Side-chain substitutions in a minibinder against a tail fiber assembly protein

A phenylalanine, sitting next to a methionine in a loop, marks the site on this target, the tail fiber assembly protein from Loughboroughvirus. The binder is a helical miniprotein of 80 residues. Every structure and binding outcome here comes from prediction, and none has been measured.

Target sequence: MELAQFNNFTEYRPQRSAVNLAKFKAGCTFIRDVGGNDWYEVVRLIARQYKDAWFITVDEYNVVVAATKLPGQMFPVNASVYVVDEIPDVKNFSEVCHQWLYFNGKFMLHADKLKEDASYKLKSELAWVGDEIDKEEDPTRRVLLSKYRAALTVLDMSAAPHIDWPERP

Starting binder: RYRRRFRLFLRFYERFLRRLRRIRKNGEVSPRMIRRLRREARKFAERFRRPYSDPRFLNRIRQYLQAVLFILVQMLERRR

In silico complex, binder last:
């Protein structure tokens, strides 16, 4: 379950203050989300409020680029942060999180997404070629269309993204 | 080609984090040590940044460097 979100952290330059002087001296970059919430302040608040949750960083391509129970170990520039109470049931998720997408509150394996996209393309191409065969009057082109359809049916979607797609006749 | 170097980067980064946790646990935090660790982290990030042109890998190197800098600041602030 998604407990909180902080969207699209981008760089900004705050006014210097006693609170941020040490960070300026250390050369820290400052980022804030779309609501203007500074990341270093967000870290303090969410670490206190969500003591037994997972914190994930999700990039602009929906890839999980960081996952931890210690949000101070993240720096979500050009990314969003989500607080979640569950993660995929895999060993060492923090080490393999980049194999996962996070989209619409759901985790999906990157490989499963590529397979899903390939399967959608296959379904679309089978529909197209079926329609083309039904209306094609030239016997020579109908044979080419039938060969195309046959080539589609032997493709292995689990080989995505390295599928050898035939060309439309 | 970049895949092997990225794994090497992650291994060094994780070793660096374990070193920081050990230093904090042992109570050997000083401003001089923090400046040295910061310099090491910057040199390490630059070493891996230069041979790569993939924007996603460069962004991940930057993210790890910034997280280390924040941890170093926290270590200084807690010492006080």
């Amino acid at each position: 379950m998604e407990l909180a979100q902080f969207n699209n952290f981008t760089e900004y330059r705050p006014q210097r203050s006693a609170v941020n002087l040490a960070k300026f001296k250390a050369g820290c970059t400052f980022i804030r989300d779309v609501g203007g919430n500074d990341w270093y302040e967000v870290v303090r608040l969410i670490a206190r409020q969500y003591k037994d949750a997972w914190f994930i960083t999700v990039d602009e391509y929906n890839v999980v680029v960081a996952a931890t129970k210690l949000p101070g170990q993240m720096f979500p520039v050009n990314a969003s942060v989500y607080v979640v109470d569950e993660i995929p049931d895999v060993k060492n998720f923090s080490e393999v999180c980049h194999q996962w997408l996070y989209f619409n509150g759901k985790f999906m394996l990157h490989a499963d997404k590529l397979k899903e996209d390939a399967s959608y393309k296959l379904k679309s191409e089978l529909a197209w070629v079926g329609d083309e065969i039904d209306k094609e009057e030239d016997p020579t082109r109908r044979v080419l269309l039938s060969k195309y359809r046959a080539a589609l049916t032997v493709l292995d979607m689990s080989a995505a993204p390295h599928i050898d797609w035939p060309e439309r006749p | 080609r970049y895949r092997r170097r990225f794994r090497l980067f992650l291994r060094f980064y994780e070793r660096f984090l374990r070193r920081l946790r050990r230093i904090r646990k042992n109570g050997e935090v000083s401003p001089r040590m923090i400046r040295r660790l910061r310099r090491e982290a910057r040199k390490f990030a630059e070493r891996f940044r230069r041979p790569y042109s993939d924007p996603r890998f460069l962004n991940r190197i930057r993210q790890y460097l910034q997280a280390v800098l924040f941890i170093l600041v926290q270590m200084l602030e807690r010492r006080r």

At the start, the binder rests mainly on its third helix. Its Q66 hydrogen-bonds to target T29 and lies against that phenylalanine, target F75, while its A67 meets target Q73 and M74 and its V73 meets target A22 and K23. All substitutions are in the binder. Each mutant is made from the running best, initially the starting binder, and compared with it.

Q: Binder L69, in the third helix, rests against target C28. Where does the L69S mutant land relative to the running best?

A: Below it, in the prediction. The mutant cannot be placed on the target with confidence. Serine is short and polar, so it probably fails to cover the patch that leucine shields. The starting binder stays.

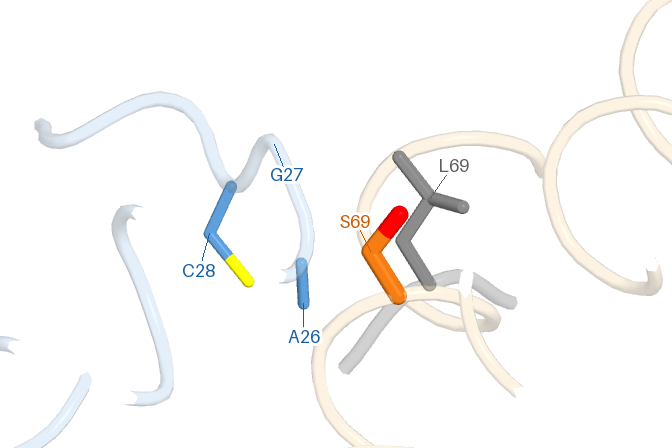
L69S near target A26, G27 and C28, with the old side chain gray, the new one orange and target residues blue. These views use one predicted model apiece and draw its polar contacts as dashes; the text goes by what most predictions agree on, which may be fewer bonds.

Q: Binder F9, in the first helix, has no consistent target contact, while F70, in the third, nestles among target K23, Y40, V43 and G72. Would F9I+F70G likely compromise the binder's hold?

A: Yes, the predicted hold weakens, and no reliable bound arrangement emerges. Glycine removes the whole ring and also tends to destabilize helices. That makes F70G the likelier cause, though the pair does not separate the two, and neither is kept.

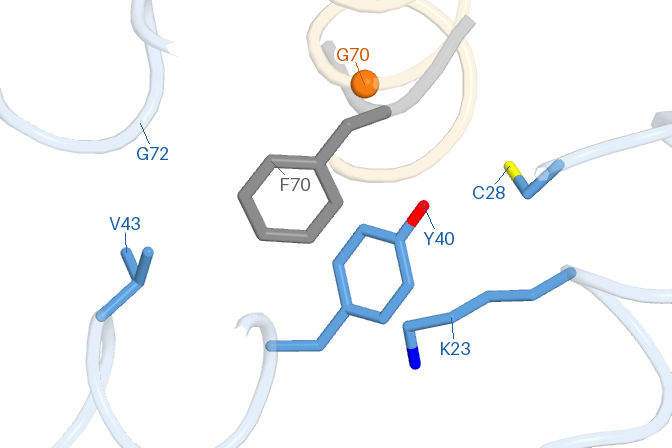
F70G, with the mutant laid onto the earlier design's pose, beside target K23, C28, Y40, V43 and G72.

Q: Binder L10, in the first helix, makes no lasting contact, and R60, in the third, only grazes target V65. Is binding gained or reduced with L10Y+R60L?

A: Gained, by prediction. Y10 lies against target S94 and E95 and hydrogen-bonds to S94, and binder F6 now reaches E95 too. L60 still just brushes V65. Tyrosine's long ring and hydroxyl plausibly help the first helix engage this polar target helix, although leucine may also suit a neighbouring valine better than arginine does. Both substitutions enter the running best.

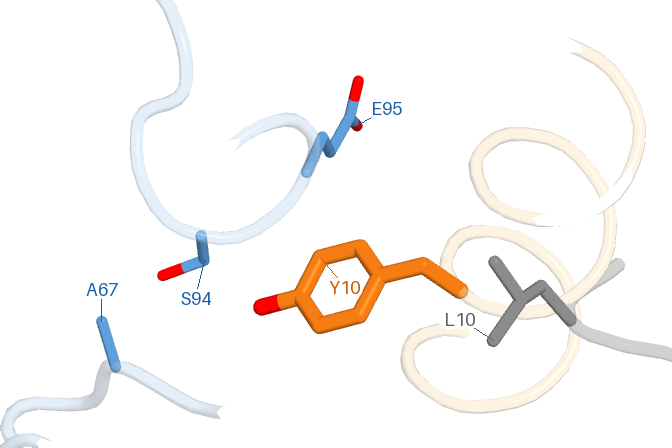
L10Y with target A67, S94 and E95.

Q: Binder R21, in the first helix, lightly touches target L70 and Q73. Following R21N, how does the binder compare with the running best?

A: It is predicted to bind better. N21 itself has no steady partner, but binder R3 gains target H98, F6 gains target C97, and N59 hydrogen-bonds to the backbone of target V77. The effect seems indirect, with the shorter, neutral side chain perhaps letting the binder settle differently. R21N is carried forward.

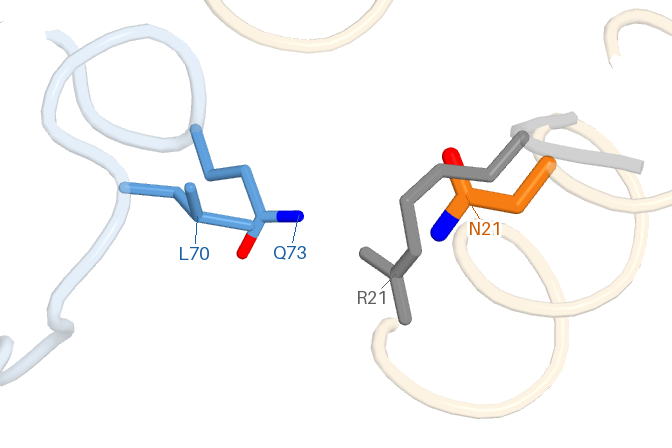
R21N with target L70 and Q73.

Q: Binder Y10 lies on target S94 and E95, and R56, in the third helix, leans on target Y61. Comment on whether Y10H+R56E favours or disfavours binding.

A: It strongly disfavours predicted binding. Neither new residue keeps a steady contact. Binder F70 picks up target V43, but the first helix loosens, with R3, F6 and R11 losing target Q99, C97 and E95, respectively. Histidine may be too short to replace tyrosine, and the charge reversal at position 56 could add to the cost. Both are discarded.

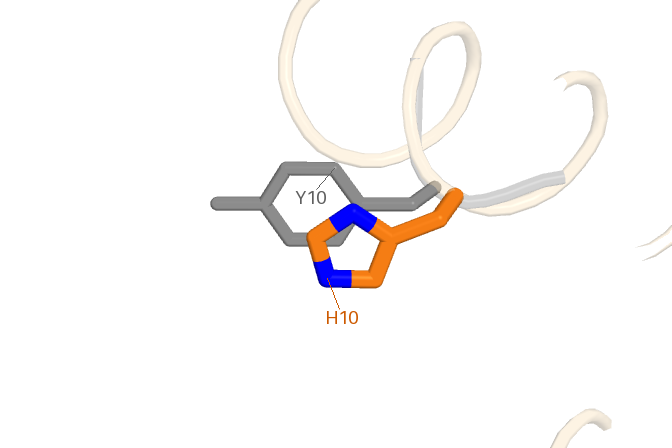
Y10H, with the old binder laid onto the new pose and no target residue close enough to draw.

Q: Binder Y2, in the first helix, contacts target H98. Binder Q63, in the third, lies on target F75 and hydrogen-bonds to the backbone of target V77. Where does Y2F+Q63R land relative to the running best?

A: Above it, as modelled. F2 stays on H98, and R63 preserves glutamine's contacts while also reaching target V65. Binder F70 gains target G72, whereas R56 loses target Y61 and N59 loses its bond to V77. Arginine's longer chain may cover more nonpolar surface while still donating a hydrogen bond, but the credit belongs to the pair, and both are kept.

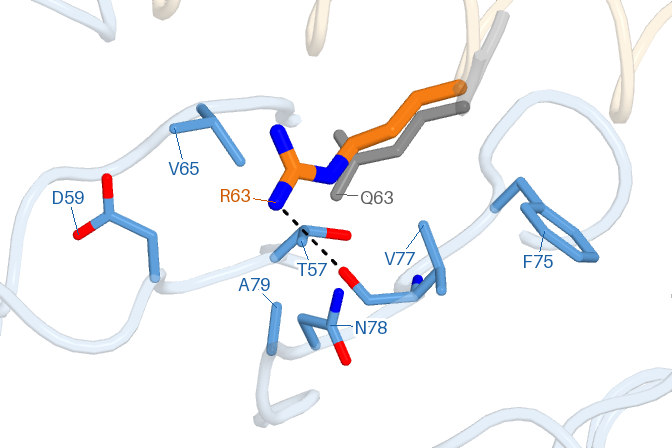
Q63R with nearby target residues, including V65, F75 and V77.

Q: Binder E46, in the second helix, has no regular contact with the target. Would E46D likely compromise the hold?

A: Unlikely; the predicted hold stays about the same. D46 also makes no steady contact, and shortening an acidic side chain away from the interface probably changes little. The running best stands.

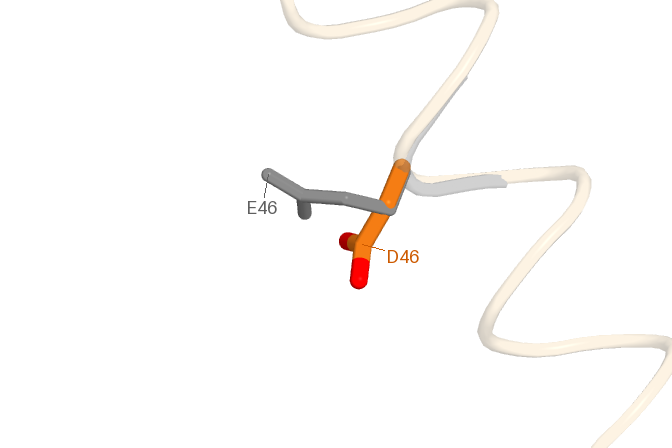
E46D, with no target residue near enough to draw.

Q: In the binder's second helix, R42 now only skims target A26, and K43 has no stable partner. Is binding gained or reduced with R42H+K43R?

A: Neither; predicted binding is essentially unchanged. H42 and R43 both lack steady contacts, which suggests that the light touch on A26 is worth little. The pair is not adopted.

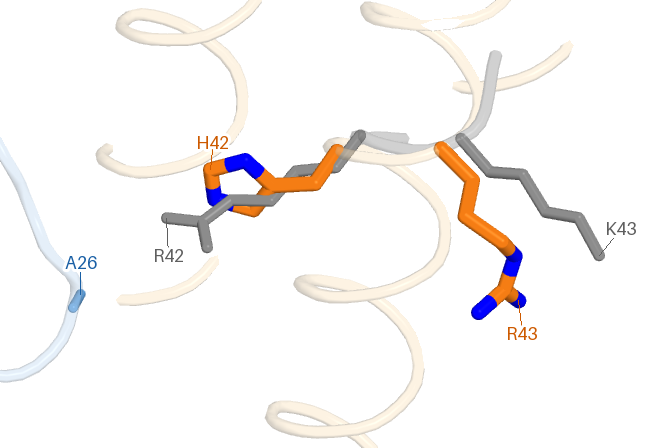
R42H+K43R with target A26.

Q: In the third helix, binder R62 forms a salt bridge with target E11 and rests on target V77. R63 covers target V65 and F75 and bonds to the V77 backbone. Following R62H+R63M, how does the binder compare with the running best?

A: It is expected to bind comparably. H62 only brushes target T29, F75 and V77, while M63 lies against target T57, V65 and F75. The salt bridge and backbone bond are gone, so either they matter little or methionine's nonpolar packing compensates. The running best keeps both arginines.

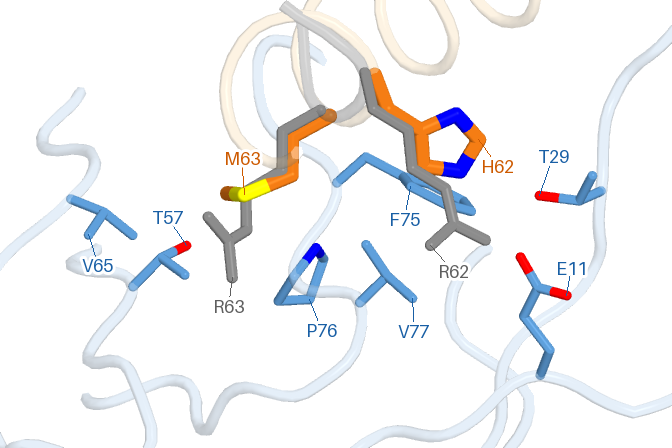
R62H+R63M with target residues including E11, T57, V65, F75 and V77.

Q: Binder L60 sits at the edge of target V65, and R62 engages target E11 and V77. Comment on whether L60Y+R62I favours or disfavours binding.

A: It heavily disfavours binding in the prediction, which yields no dependable complex. Tyrosine might crowd the space near V65, or isoleucine might fit poorly at position 62. This mutant alone cannot tell which, and it is dropped.

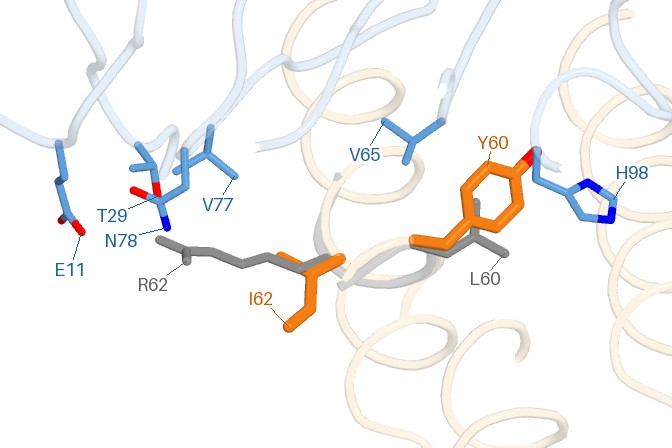
L60Y+R62I with target residues including E11, V65, V77 and H98.

Q: Binder R7, in the first helix, makes glancing contact with target E95 and V96, as L60 does with target V65. Where does R7S+L60K land relative to the running best?

A: Far below it, as computed. S7 still grazes E95 and K60 grazes V65, but binder R63 loses V65. These shifts are small for so large a drop. Removing a positive charge near a glutamate and adding one beside a valine are both plausible costs. Neither substitution is kept.

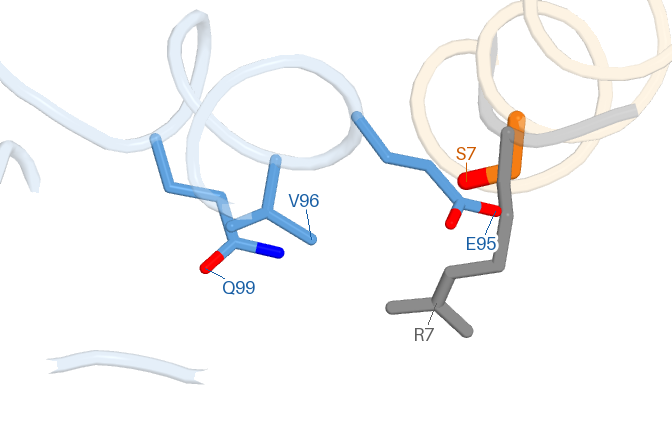
R7S with target E95, V96 and Q99.

Q: Binder R62 pairs with target E11 and lies on target V77. Would R62I alone likely compromise the hold?

A: Yes, the predicted hold is much weaker. I62 makes no steady contact, and this substitution could by itself account for the drop with L60Y+R62I. Since the mutant with H62 does without the salt bridge, lost charge may not be the whole reason. Isoleucine's branched, nonpolar shape may suit this partly polar spot poorly. R62 stays.

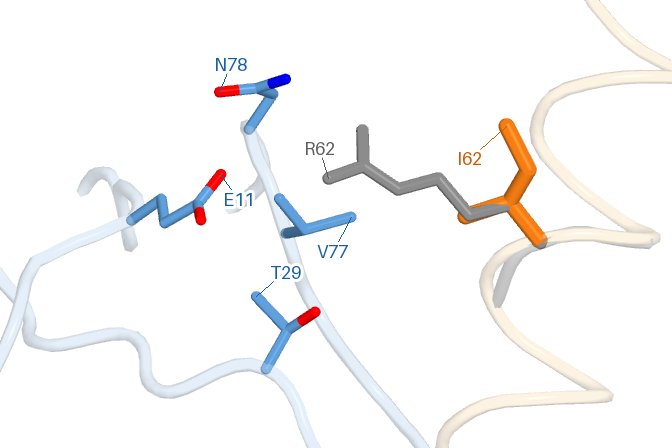
R62I with target E11, T29, V77 and N78.

Q: Binder R42 just reaches target A26, and L58, in the third helix, has no consistent target contact. Is binding gained or reduced with R42H+L58Q?

A: Gained, according to the prediction. Neither new residue holds a target contact. Binder R38 settles on A26 and L60 on target V65, while R62 lets go of target E11 and V77. R42H made no evident difference alongside K43R, which hints at L58Q or the combination, but the contacts give no clear explanation. Both join the running best.

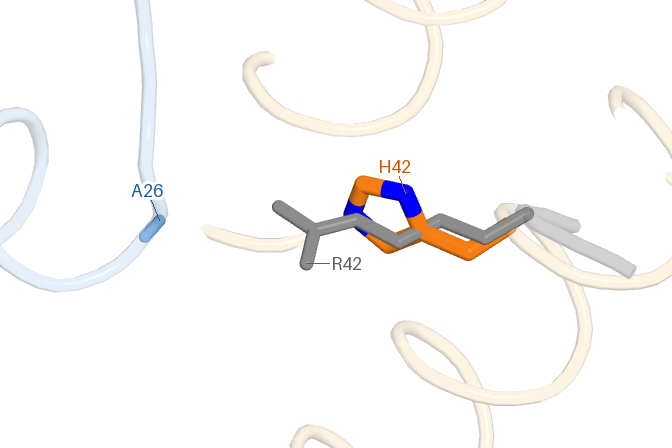
R42H with target A26.

Q: Neither binder F9 nor binder Y52, in a loop, touches the target steadily. Following F9I+Y52F, how does the binder compare with the running best?

A: Its predicted binding is comparable, and both positions remain out of contact. Elsewhere, gains and losses may cancel: among other shifts, binder F6 trades target E95 for C97, R62 regains its salt bridge, and L60 leaves target V65. The tolerance of F9I here supports blaming F70G for the earlier loss. The running best is unchanged.

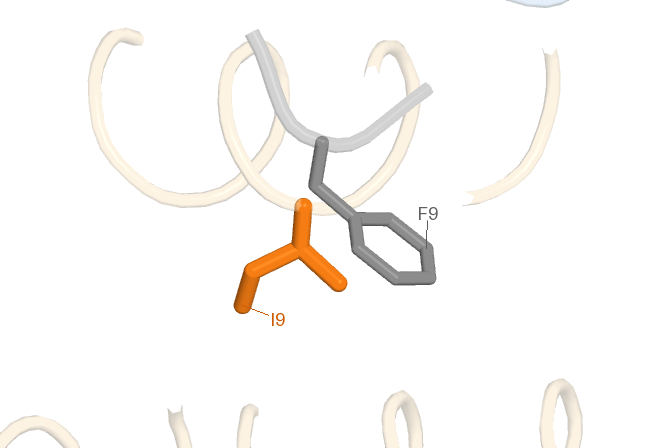
F9I, with no target residue close enough to show.

Q: Binder R38, in the second helix, rests on target A26, and F70 sits among target K23, Y40, V43 and G72. Comment on whether R38Q+F70W favours or disfavours binding.

A: It disfavours predicted binding. Q38 still meets A26, and W70 keeps its neighbours except V43. Binder L60 loses target V65, although R3 and F6 gain contacts. Tryptophan may be too bulky to sit as phenylalanine does, but R38Q could share the blame. Both are set aside.

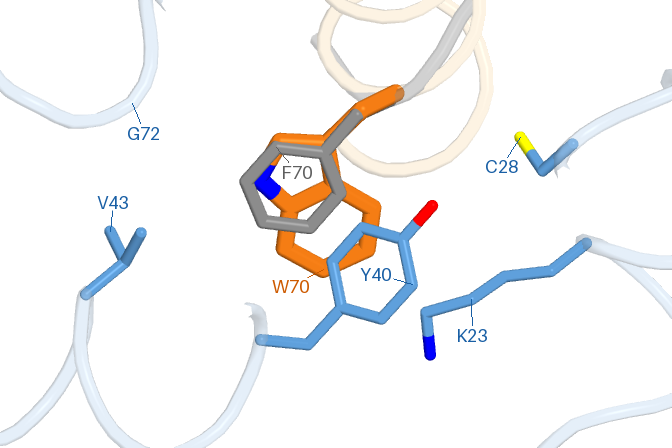
F70W with target K23, C28, Y40, V43 and G72.

Q: Binder R3, in the first helix, lies along target H98 and Q99. Where does R3S land relative to the running best?

A: On par, in the prediction. S3 hydrogen-bonds to H98, which may offset the packing lost with the long arginine. Binder F70 also loses target V43, so that contact alone seems not to be decisive. R3 is retained.

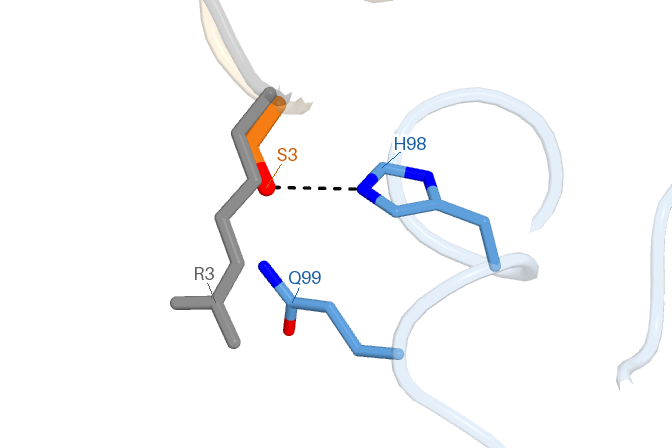
R3S with target H98 and Q99.

Q: Binder F6, in the first helix, presses against target E95 and H98. Would F6W likely compromise the hold?

A: Yes, the modelled hold weakens. W6 lies on target V65 and H98 and hydrogen-bonds to H98 and the E95 backbone. Binder R7 gains E95, and R38 bonds to the backbone of target A26. These added contacts do not explain the decline, though the larger ring may strain the fit. F6 stays.

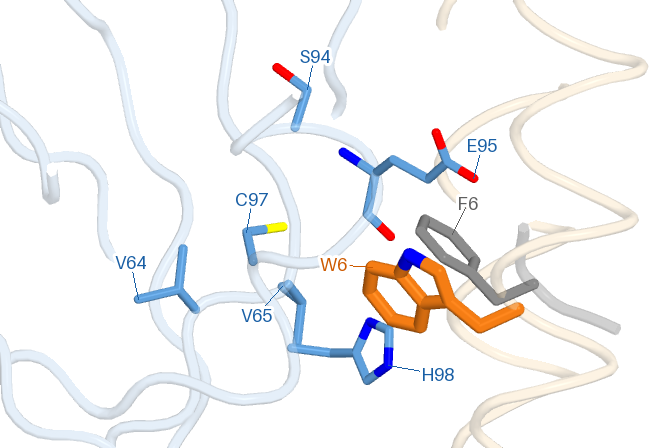
F6W with target residues including V65, E95, C97 and H98.

The overall best carries Y2F+L10Y+R21N+R42H+L58Q+R60L+Q63R. It is predicted to bind far better than the starting binder, with a confidently modelled interface.

Final binder: RFRRRFRLFYRFYERFLRRLNRIRKNGEVSPRMIRRLRREAHKFAERFRRPYSDPRFQNLIRRYLQAVLFILVQMLERRR

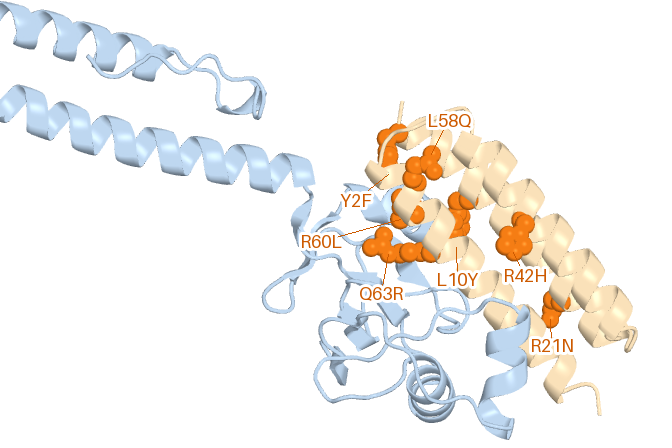
The whole final complex, with the target pale blue, the binder pale orange and side chains that differ from the start as orange spheres.

The predictions favour a binder that covers this site with its third helix and extends along it with its first. In the third helix, they favour phenylalanine at position 70 against target K23, Y40, V43 and G72, and leucine at 69 beside the target's G27 and C28 loop. Position 63 suits a long side chain, arginine or perhaps methionine, across target V65 and F75, with leucine at 60 next to V65. Binder Q66, A67 and V73 keep their contacts in the final design but were never varied.

In the first helix, the predictions favour aromatic rings along the target helix from S94 to H98, with phenylalanine at positions 2 and 6 and tyrosine at 10. Binder R7 and R11 complement these through salt bridges to target E95, and neutral asparagine is preferred to arginine at 21. Positions 3, 9, 43, 46 and 52 tolerate the changes tried.

The predictions argue against serine at 69, isoleucine at 62 and tryptophan at 6, each tested alone. Evidence from pairs also cautions against glycine or tryptophan at 70, and against Y10H+R56E and R7S+L60K. At this site, a side chain that fits appears to count for more than one that simply adds contacts.